# Redesigning a minibinder against ribosomal protein bS20

The target was small ribosomal subunit protein bS20 from Bacteria candidate phyla.

Target sequence: MPNKRAAMKDLRQSKKRQARNIKMQTHVKHSYKDIQTLLRMGKTGEATQALLAFQKTADKAARGKSVHRNKANRMKSRLMKRLAGA

Starting binder: SSETLRELRMALREAEREARRVFRRIRREGGPSPEDREELEYLRLFLRLILQILRQRFRRASPKEKRIIRSIIREVRELLREVEEEIRKAQ

In silico complex, binder last:
Amino acid sequence: MPNKRAAMKDLRQSKKRQARNIKMQTHVKHSYKDIQTLLRMGKTGEATQALLAFQKTADKAARGKSVHRNKANRMKSRLMKRLAGA
Amino acid sequence: SSETLRELRMALREAEREARRVFRRIRREGGPSPEDREELEYLRLFLRLILQILRQRFRRASPKEKRIIRSIIREVRELLREVEEEIRKAQ
């Protein structure tokens, strides 16, 4: 039945998108926590390098809609504020 | 090292893409939203950080690296000026 085939295709595509989103969300979360840890340890140079890479990760996650743009921007802003020591 | 300079240039290109998106949104919508203002402030701090790193590395760089660093500094300063202008316009 054409309706069953279309529904099964839709389900497979939906599961694929969900898995990709979870993987990217996990990557963003771990990257954020790693930078927080480096900052807590006073490893400012290492935190700076990780922030440069995190900018790309967060922006990519926002473009792919794995993370809301406003959340990605707030994550970046919080890390930058802490790195600047303000 | 040249690896670190590549990372800085890639980070600058990403910041430039995000700045252009924000600039276009501000023009389309007739002014910055609170979220646009927050993103502009992030970009300002980020570009200042890159500039600080580049200036520190310039002091100890070889002549070949100094040329590369000067080129990147010019790019950073130009983008920073644009970001600061947008912040100023929003006041």

All structures and outcomes here were predicted by a model, and none was tested experimentally.

## Across the two binder helices

Step 1 applied M10D/R21V/E35N/F46Q to the starting binder. M10 had grazed target K56, R21 sat near the like-charged target R63, E35 grazed target N70, and F46 packed against target L52, Q55 and M80. The variant ranked far lower, and the model could not place it confidently. Losing the ring between nonpolar side chains was a plausible cause, though it was not isolated.

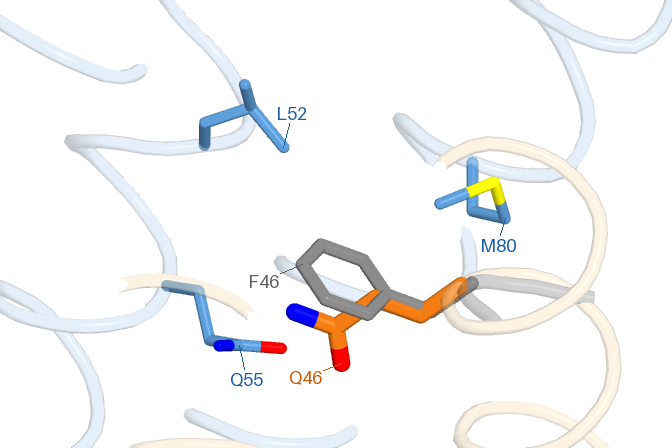
F46Q laid onto the parent's pose, with the old side chain gray, the new one orange, and target L52, Q55 and M80 blue. Only one of the repeated predictions is pictured each time, with dashes for its possible hydrogen bonds; the text follows the consensus of the predictions, so the two can differ.

Step 2 made R21K alone, in binder helix 1 near target R63. It ranked higher and became the parent. K21 still faced that positive charge, while binder R25 began packing on target R69. The contacts did not clearly explain the gain.

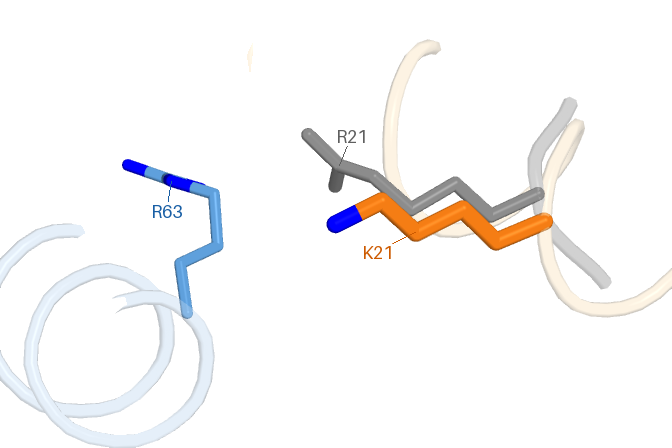
R21K beside target R63.

Step 3 tried A15P/E18F/F46Y. Binder A15 had brushed target Q55, E18 lay against target D59 and formed a salt bridge with R63, and F46 rested on target L52, Q55 and M80. The set was predicted to be very harmful. No reliable pose emerged, perhaps because proline disrupted helix 1 or because the salt bridge was gone.

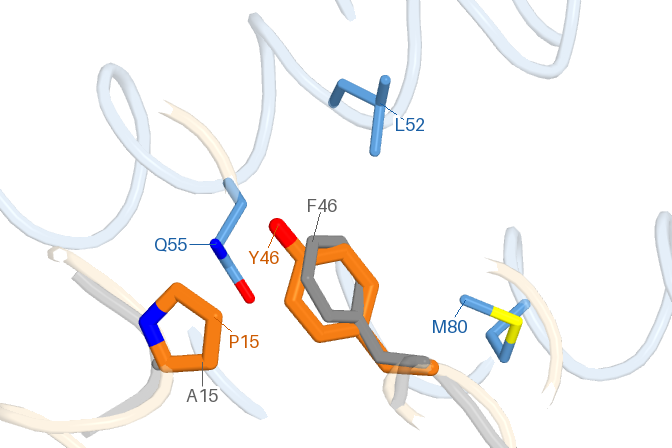
F46Y and A15P laid onto the parent's pose, with target L52, Q55 and M80.

Step 4, F46Y/L49Y/I53R, altered one face of binder helix 2, where F46 covered target L52, Q55 and M80, L49 packed on target T48, and I53 just reached T48. Predicted binding was much weaker, with no dependable pose. Each substitution added a polar group, which this largely nonpolar patch may have accommodated poorly.

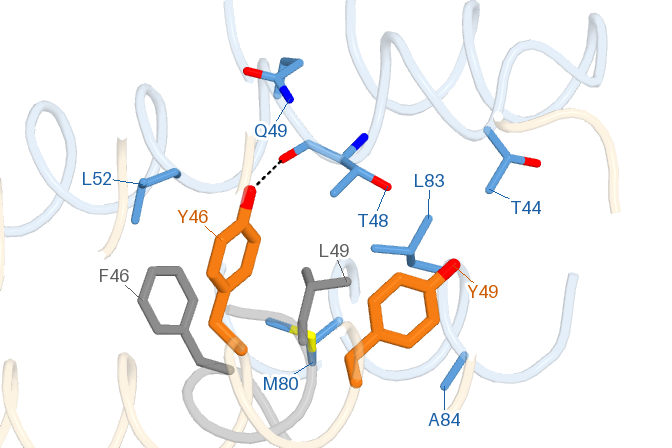
F46Y and L49Y among target T48, L52, M80, L83 and A84.

## Around target D59 and R69

Step 5 introduced E14Y/Y42M/Q52H. Binder E14 had packed on target Q55, K56 and D59, bridging to R63 but sitting close to the negative charge of D59. Binder Y42 hydrogen-bonded to target Q55 and packed on K76 and M80, while binder Q52 had no lasting contact. The variant outperformed the parent in silico and replaced it.

In a shifted pose, Y14 kept the packing on target Q55 and K56 and hydrogen-bonded to D59. M42 lay against target N73, K76 and S77, and H52 hydrogen-bonded to the backbone of target A84. Binder E35 and E38 gained salt bridges to target R69, while binder A11 lost its backbone hydrogen bond to target Q55. Trading repulsion from D59 for a hydrogen bond may have helped, but no substitution could be credited separately.

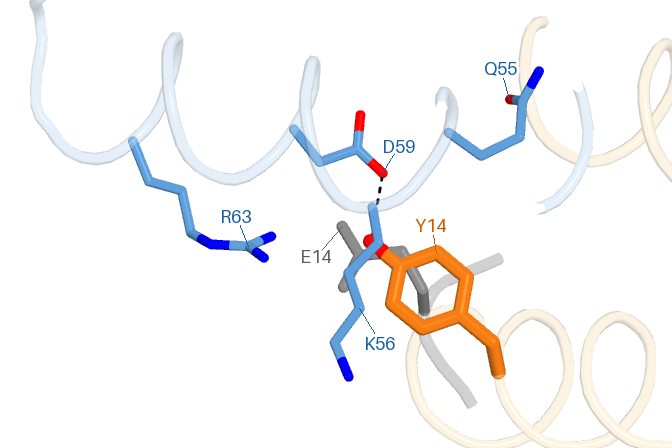
E14Y with target Q55, K56, D59 and R63.

Step 6 was E18T/E38Y/Q56K. Binder E18 sat near the like-charged target D59, E38 paired with target R69 and hydrogen-bonded to N73, and binder Q56 had no steady partner. This combination was predicted to be strongly deleterious and gave no trustworthy pose. Removing the acid at 38 or adding a lysine may have suited this basic target poorly.

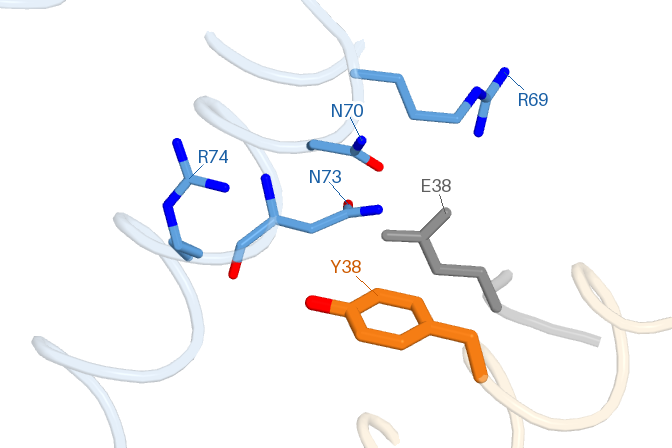
E38Y near target R69, N70, N73 and R74.

## The central patch and its polar rim

Step 7 tested F46T by itself, replacing the binder ring that lay on target L52, Q55 and M80. It ranked far below the parent, and its placement was uncertain. Threonine is small, polar and less suited to helices, and probably could not fill the ring's space. The result also made position 46 a stronger suspect in the earlier losses.

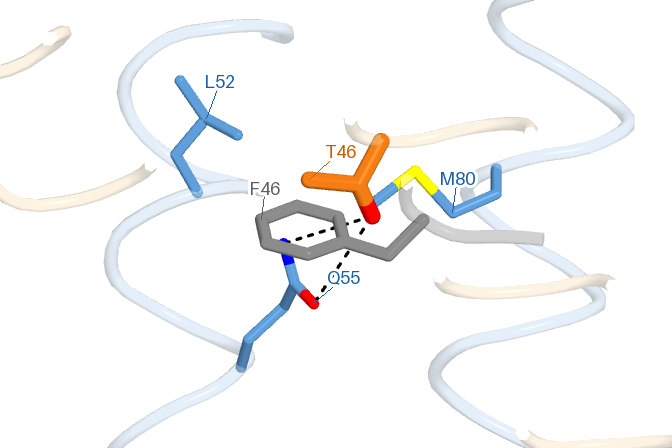
F46T facing target L52, Q55 and M80.

Step 8 made the single substitution E35W, where the binder's glutamate had packed on target R69 and formed a salt bridge with it. Predicted binding fell sharply, leaving no credible pose. Either the lost charge or the added bulk could have been responsible.

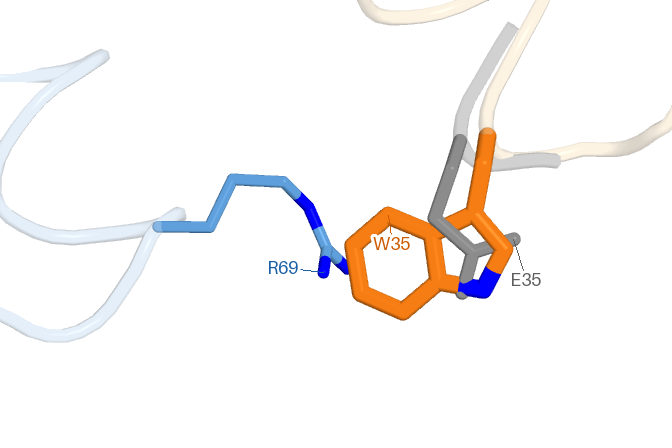
E35W laid onto the parent's pose beside target R69.

Step 9 combined T4E/Y14L/E18K/F46T. Binder T4 had skimmed target Q49, Y14 packed on target Q55 and K56 and bonded to D59, E18 neighbored D59, and F46 occupied the patch around target M80. The design underperformed badly in silico and could not be positioned reliably. F46T had been very harmful alone, so little could be learned about the other substitutions.

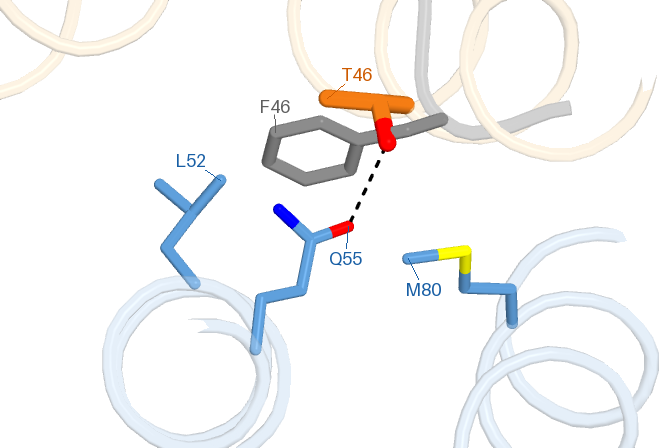
F46T with target L52, Q55 and M80.

Step 10 brought in E7F/Y14H/M42H. Binder E7 had packed on target Q49, Y14 reached target Q55, K56 and D59, and M42 lay along target N73, K76 and S77. The variant ranked much lower, without a convincing pose. Histidine may have been too short to reach D59 from position 14, though the other changes could also have mattered.

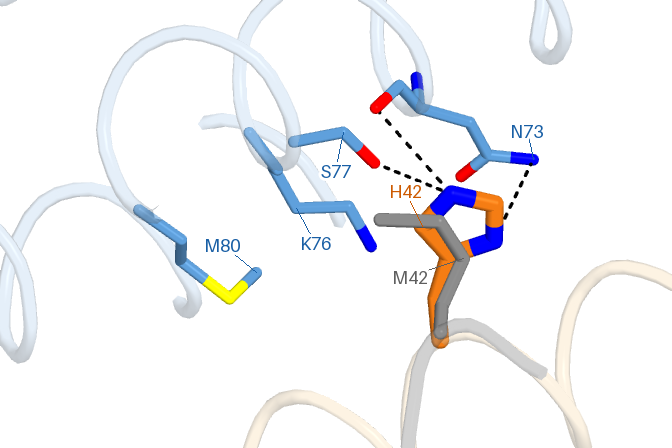
M42H near target N73, K76, S77 and M80.

Step 11 applied L8V/Y14L/E35M/L49F. Binder L8 had rested on target L52, Y14 bonded to target D59, E35 paired with target R69, and L49 packed on target M80, L83 and A84. Together the changes were predicted to be highly deleterious, and no pose was well supported. They removed a hydrogen bond and a salt bridge at once, which could have masked any effect at 8 or 49.

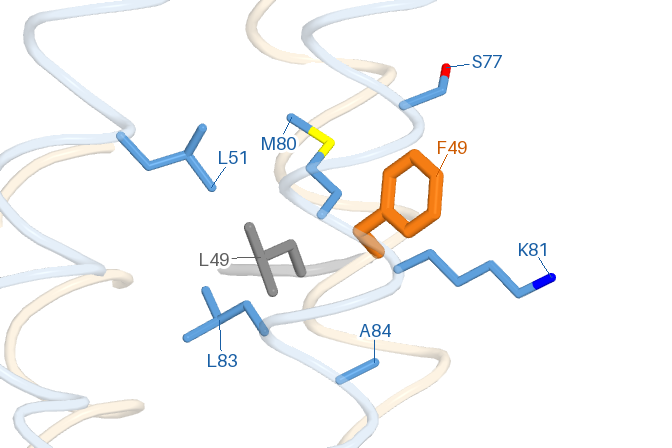
L49F among target L51, M80, L83 and A84.

Step 12 tried T4E/E38D/L45K. Binder T4 had lightly touched target Q49, E38 engaged target R69 and N73, and L45 packed on target S77 and M80. Predicted binding was far weaker. The pose moved: E4 grazed target T44 and G45, D38 had no stable contact, K45 only brushed target M80, and Y14 came away from target Q55 and K56. Aspartate was perhaps too short for the partners of E38, and lysine a poor match for methionine.

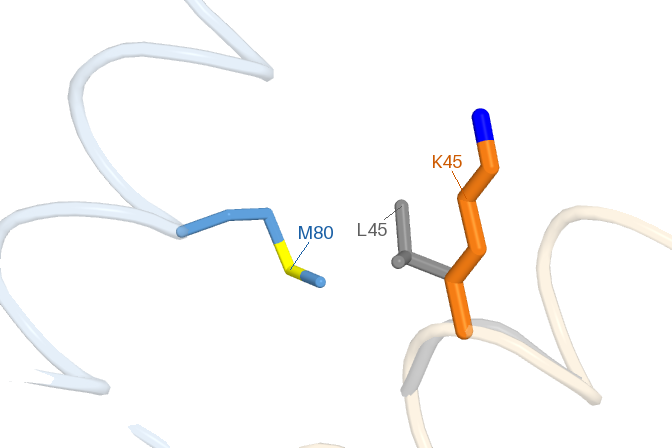
L45K near target M80, with the old binder laid onto the new pose.

Step 13 isolated I53R, at a binder position in only light contact with target T48 and L83. It ranked well below the parent. R53 grazed target T44 and T48, binder L49 lost its packing on target M80 and A84, and binder E38 lost its salt bridge to target R69. A long, charged side chain at this edge seemed to unsettle the neighboring nonpolar contacts.

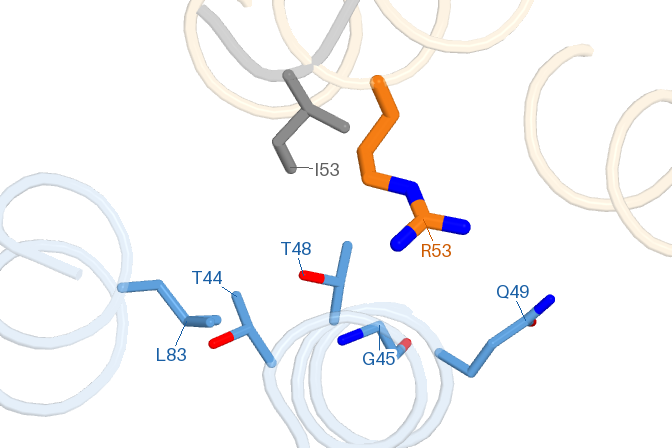
I53R near target T44, T48 and L83.

Step 14, Y14F, removed just the hydroxyl from the binder tyrosine that packed on target Q55 and K56 and hydrogen-bonded to D59. The change was predicted to be very harmful, and the model settled on no confident pose. Since the ring remained, the hydrogen bond was probably important, consistent with the losses of the variants carrying leucine or histidine here.

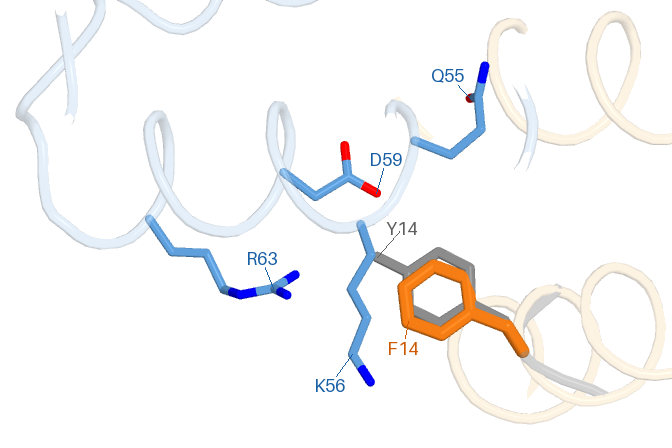
Y14F laid onto the parent's pose, with target Q55, K56, D59 and R63.

## Near target Q49, L83 and A84

Step 15 made E3N/L49Y/Q56Y. Binder E3 had skimmed target Q49, L49 sat on target M80, L83 and A84, and Q56 had no consistent contact. The variant fell far behind the parent in silico, with no reliable placement. As in step 4, a hydroxyl at 49 may have been unwelcome among nonpolar residues, though it was never tested alone.

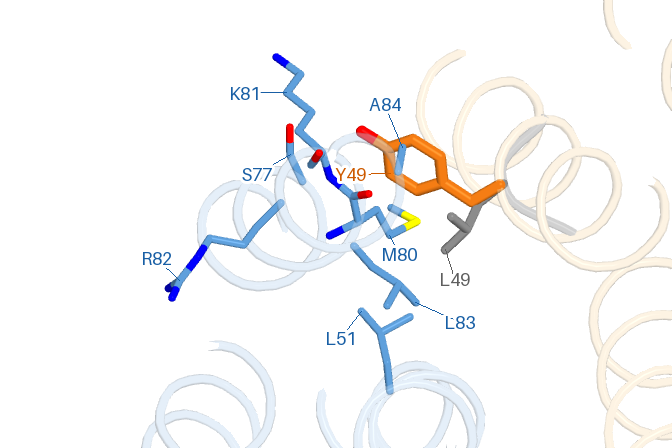
L49Y laid onto the parent's pose near target L51, M80, L83 and A84.

Step 16 introduced T4H/M42D/L49W. Binder T4 had grazed target Q49, M42 packed along target N73, K76 and S77, and L49 contacted target M80, L83 and A84. The ranking dropped steeply and the pose was unresolved. Tryptophan may have been too large, or aspartate unable to replace the methionine's packing.

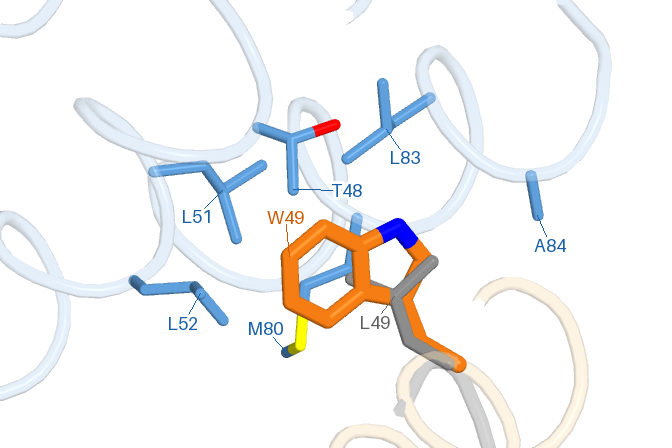
L49W laid onto the parent's pose among target L51, M80, L83 and A84.

Step 17 was E7D/E35A/L49P. Binder E7 had leaned on target Q49, E35 paired with target R69, and L49 covered target M80, L83 and A84. Much weaker binding was predicted, with no secure pose. Proline probably distorted helix 2, and the other substitutions shortened contacting side chains.

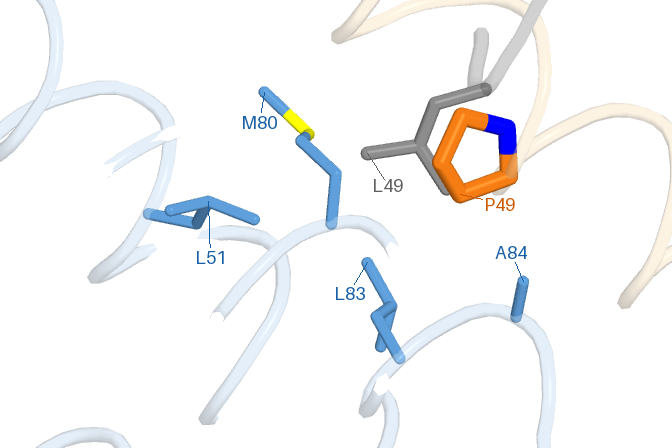
L49P with target L51, M80, L83 and A84.

Step 18 combined E3Q/A11M/L49F/I53M. Binder E3 had brushed target Q49, A11 packed on target L52, L49 lay on target M80, L83 and A84, and I53 grazed target T48 and L83. The set was predicted to be beneficial and was kept.

Q3 now packed on target Q49, and M11 spread across target T48, L51 and L52. F49 added target L51 to the leucine's contacts, while M53 stayed peripheral. Binder M10 and Y14 gained packing on target L52, although Y14 left target Q55 and E35 lost its salt bridge. Fuller nonpolar packing likely explained the gain, with the credit unresolved. L49F had also appeared in step 11, suggesting that its companions caused that loss.

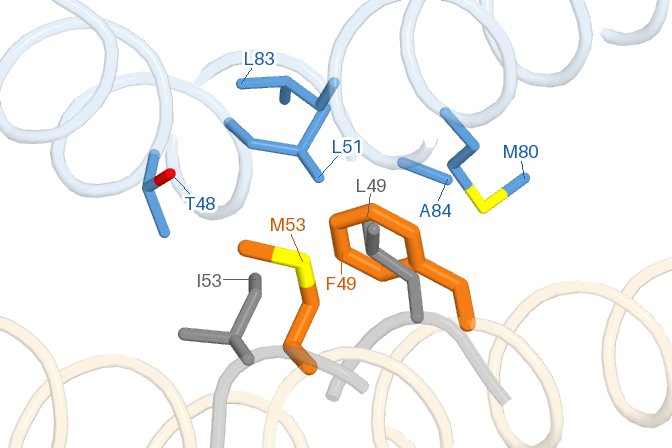
L49F and I53M with target T48, L51, M80, L83 and A84.

## What the target wants

The best design came from step 18 and carried E3Q/A11M/E14Y/R21K/Y42M/L49F/Q52H/I53M. It ranked far higher than the start and had a confidently predicted interface.

Final binder: SSQTLRELRMMLRYAEREARKVFRRIRREGGPSPEDREELEMLRLFLRFILHMLRQRFRRASPKEKRIIRSIIREVRELLREVEEEIRKAQ

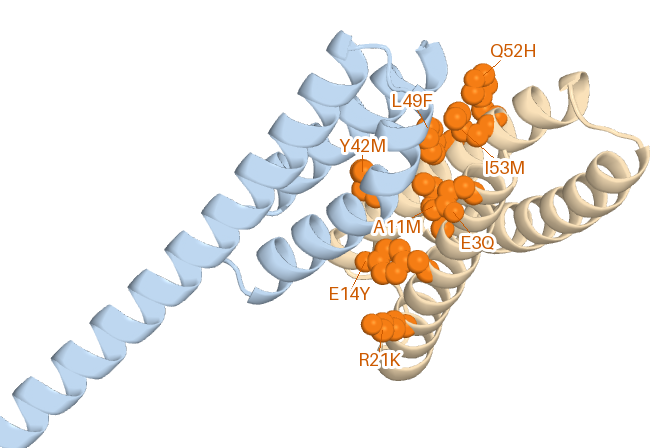
The final complex, with the target pale blue, the binder pale orange, and side chains that differ from the start as orange spheres.

The predictions favored a nonpolar core, with binder M11, L45, F46 and F49 covering target T48, L51, L52, M80, L83 and A84. Around it, they favored tyrosine at binder position 14, hydrogen-bonded to target D59. The best design also had M42 along target N73 and K76, H52 bonded to the backbone of target A84, and E18 paired with target R63. Every variant that replaced binder E35 or E38 ranked far lower, although their salt bridges to target R69 did not persist.

Single substitutions gave the clearest evidence: the predictions preferred lysine to arginine at binder position 21 and disfavored F46T, Y14F, E35W and I53R. With less certainty, because these came in groups, they argued against helix prolines, polar or charged groups at binder positions 45, 46 and 49, and tryptophan at 49.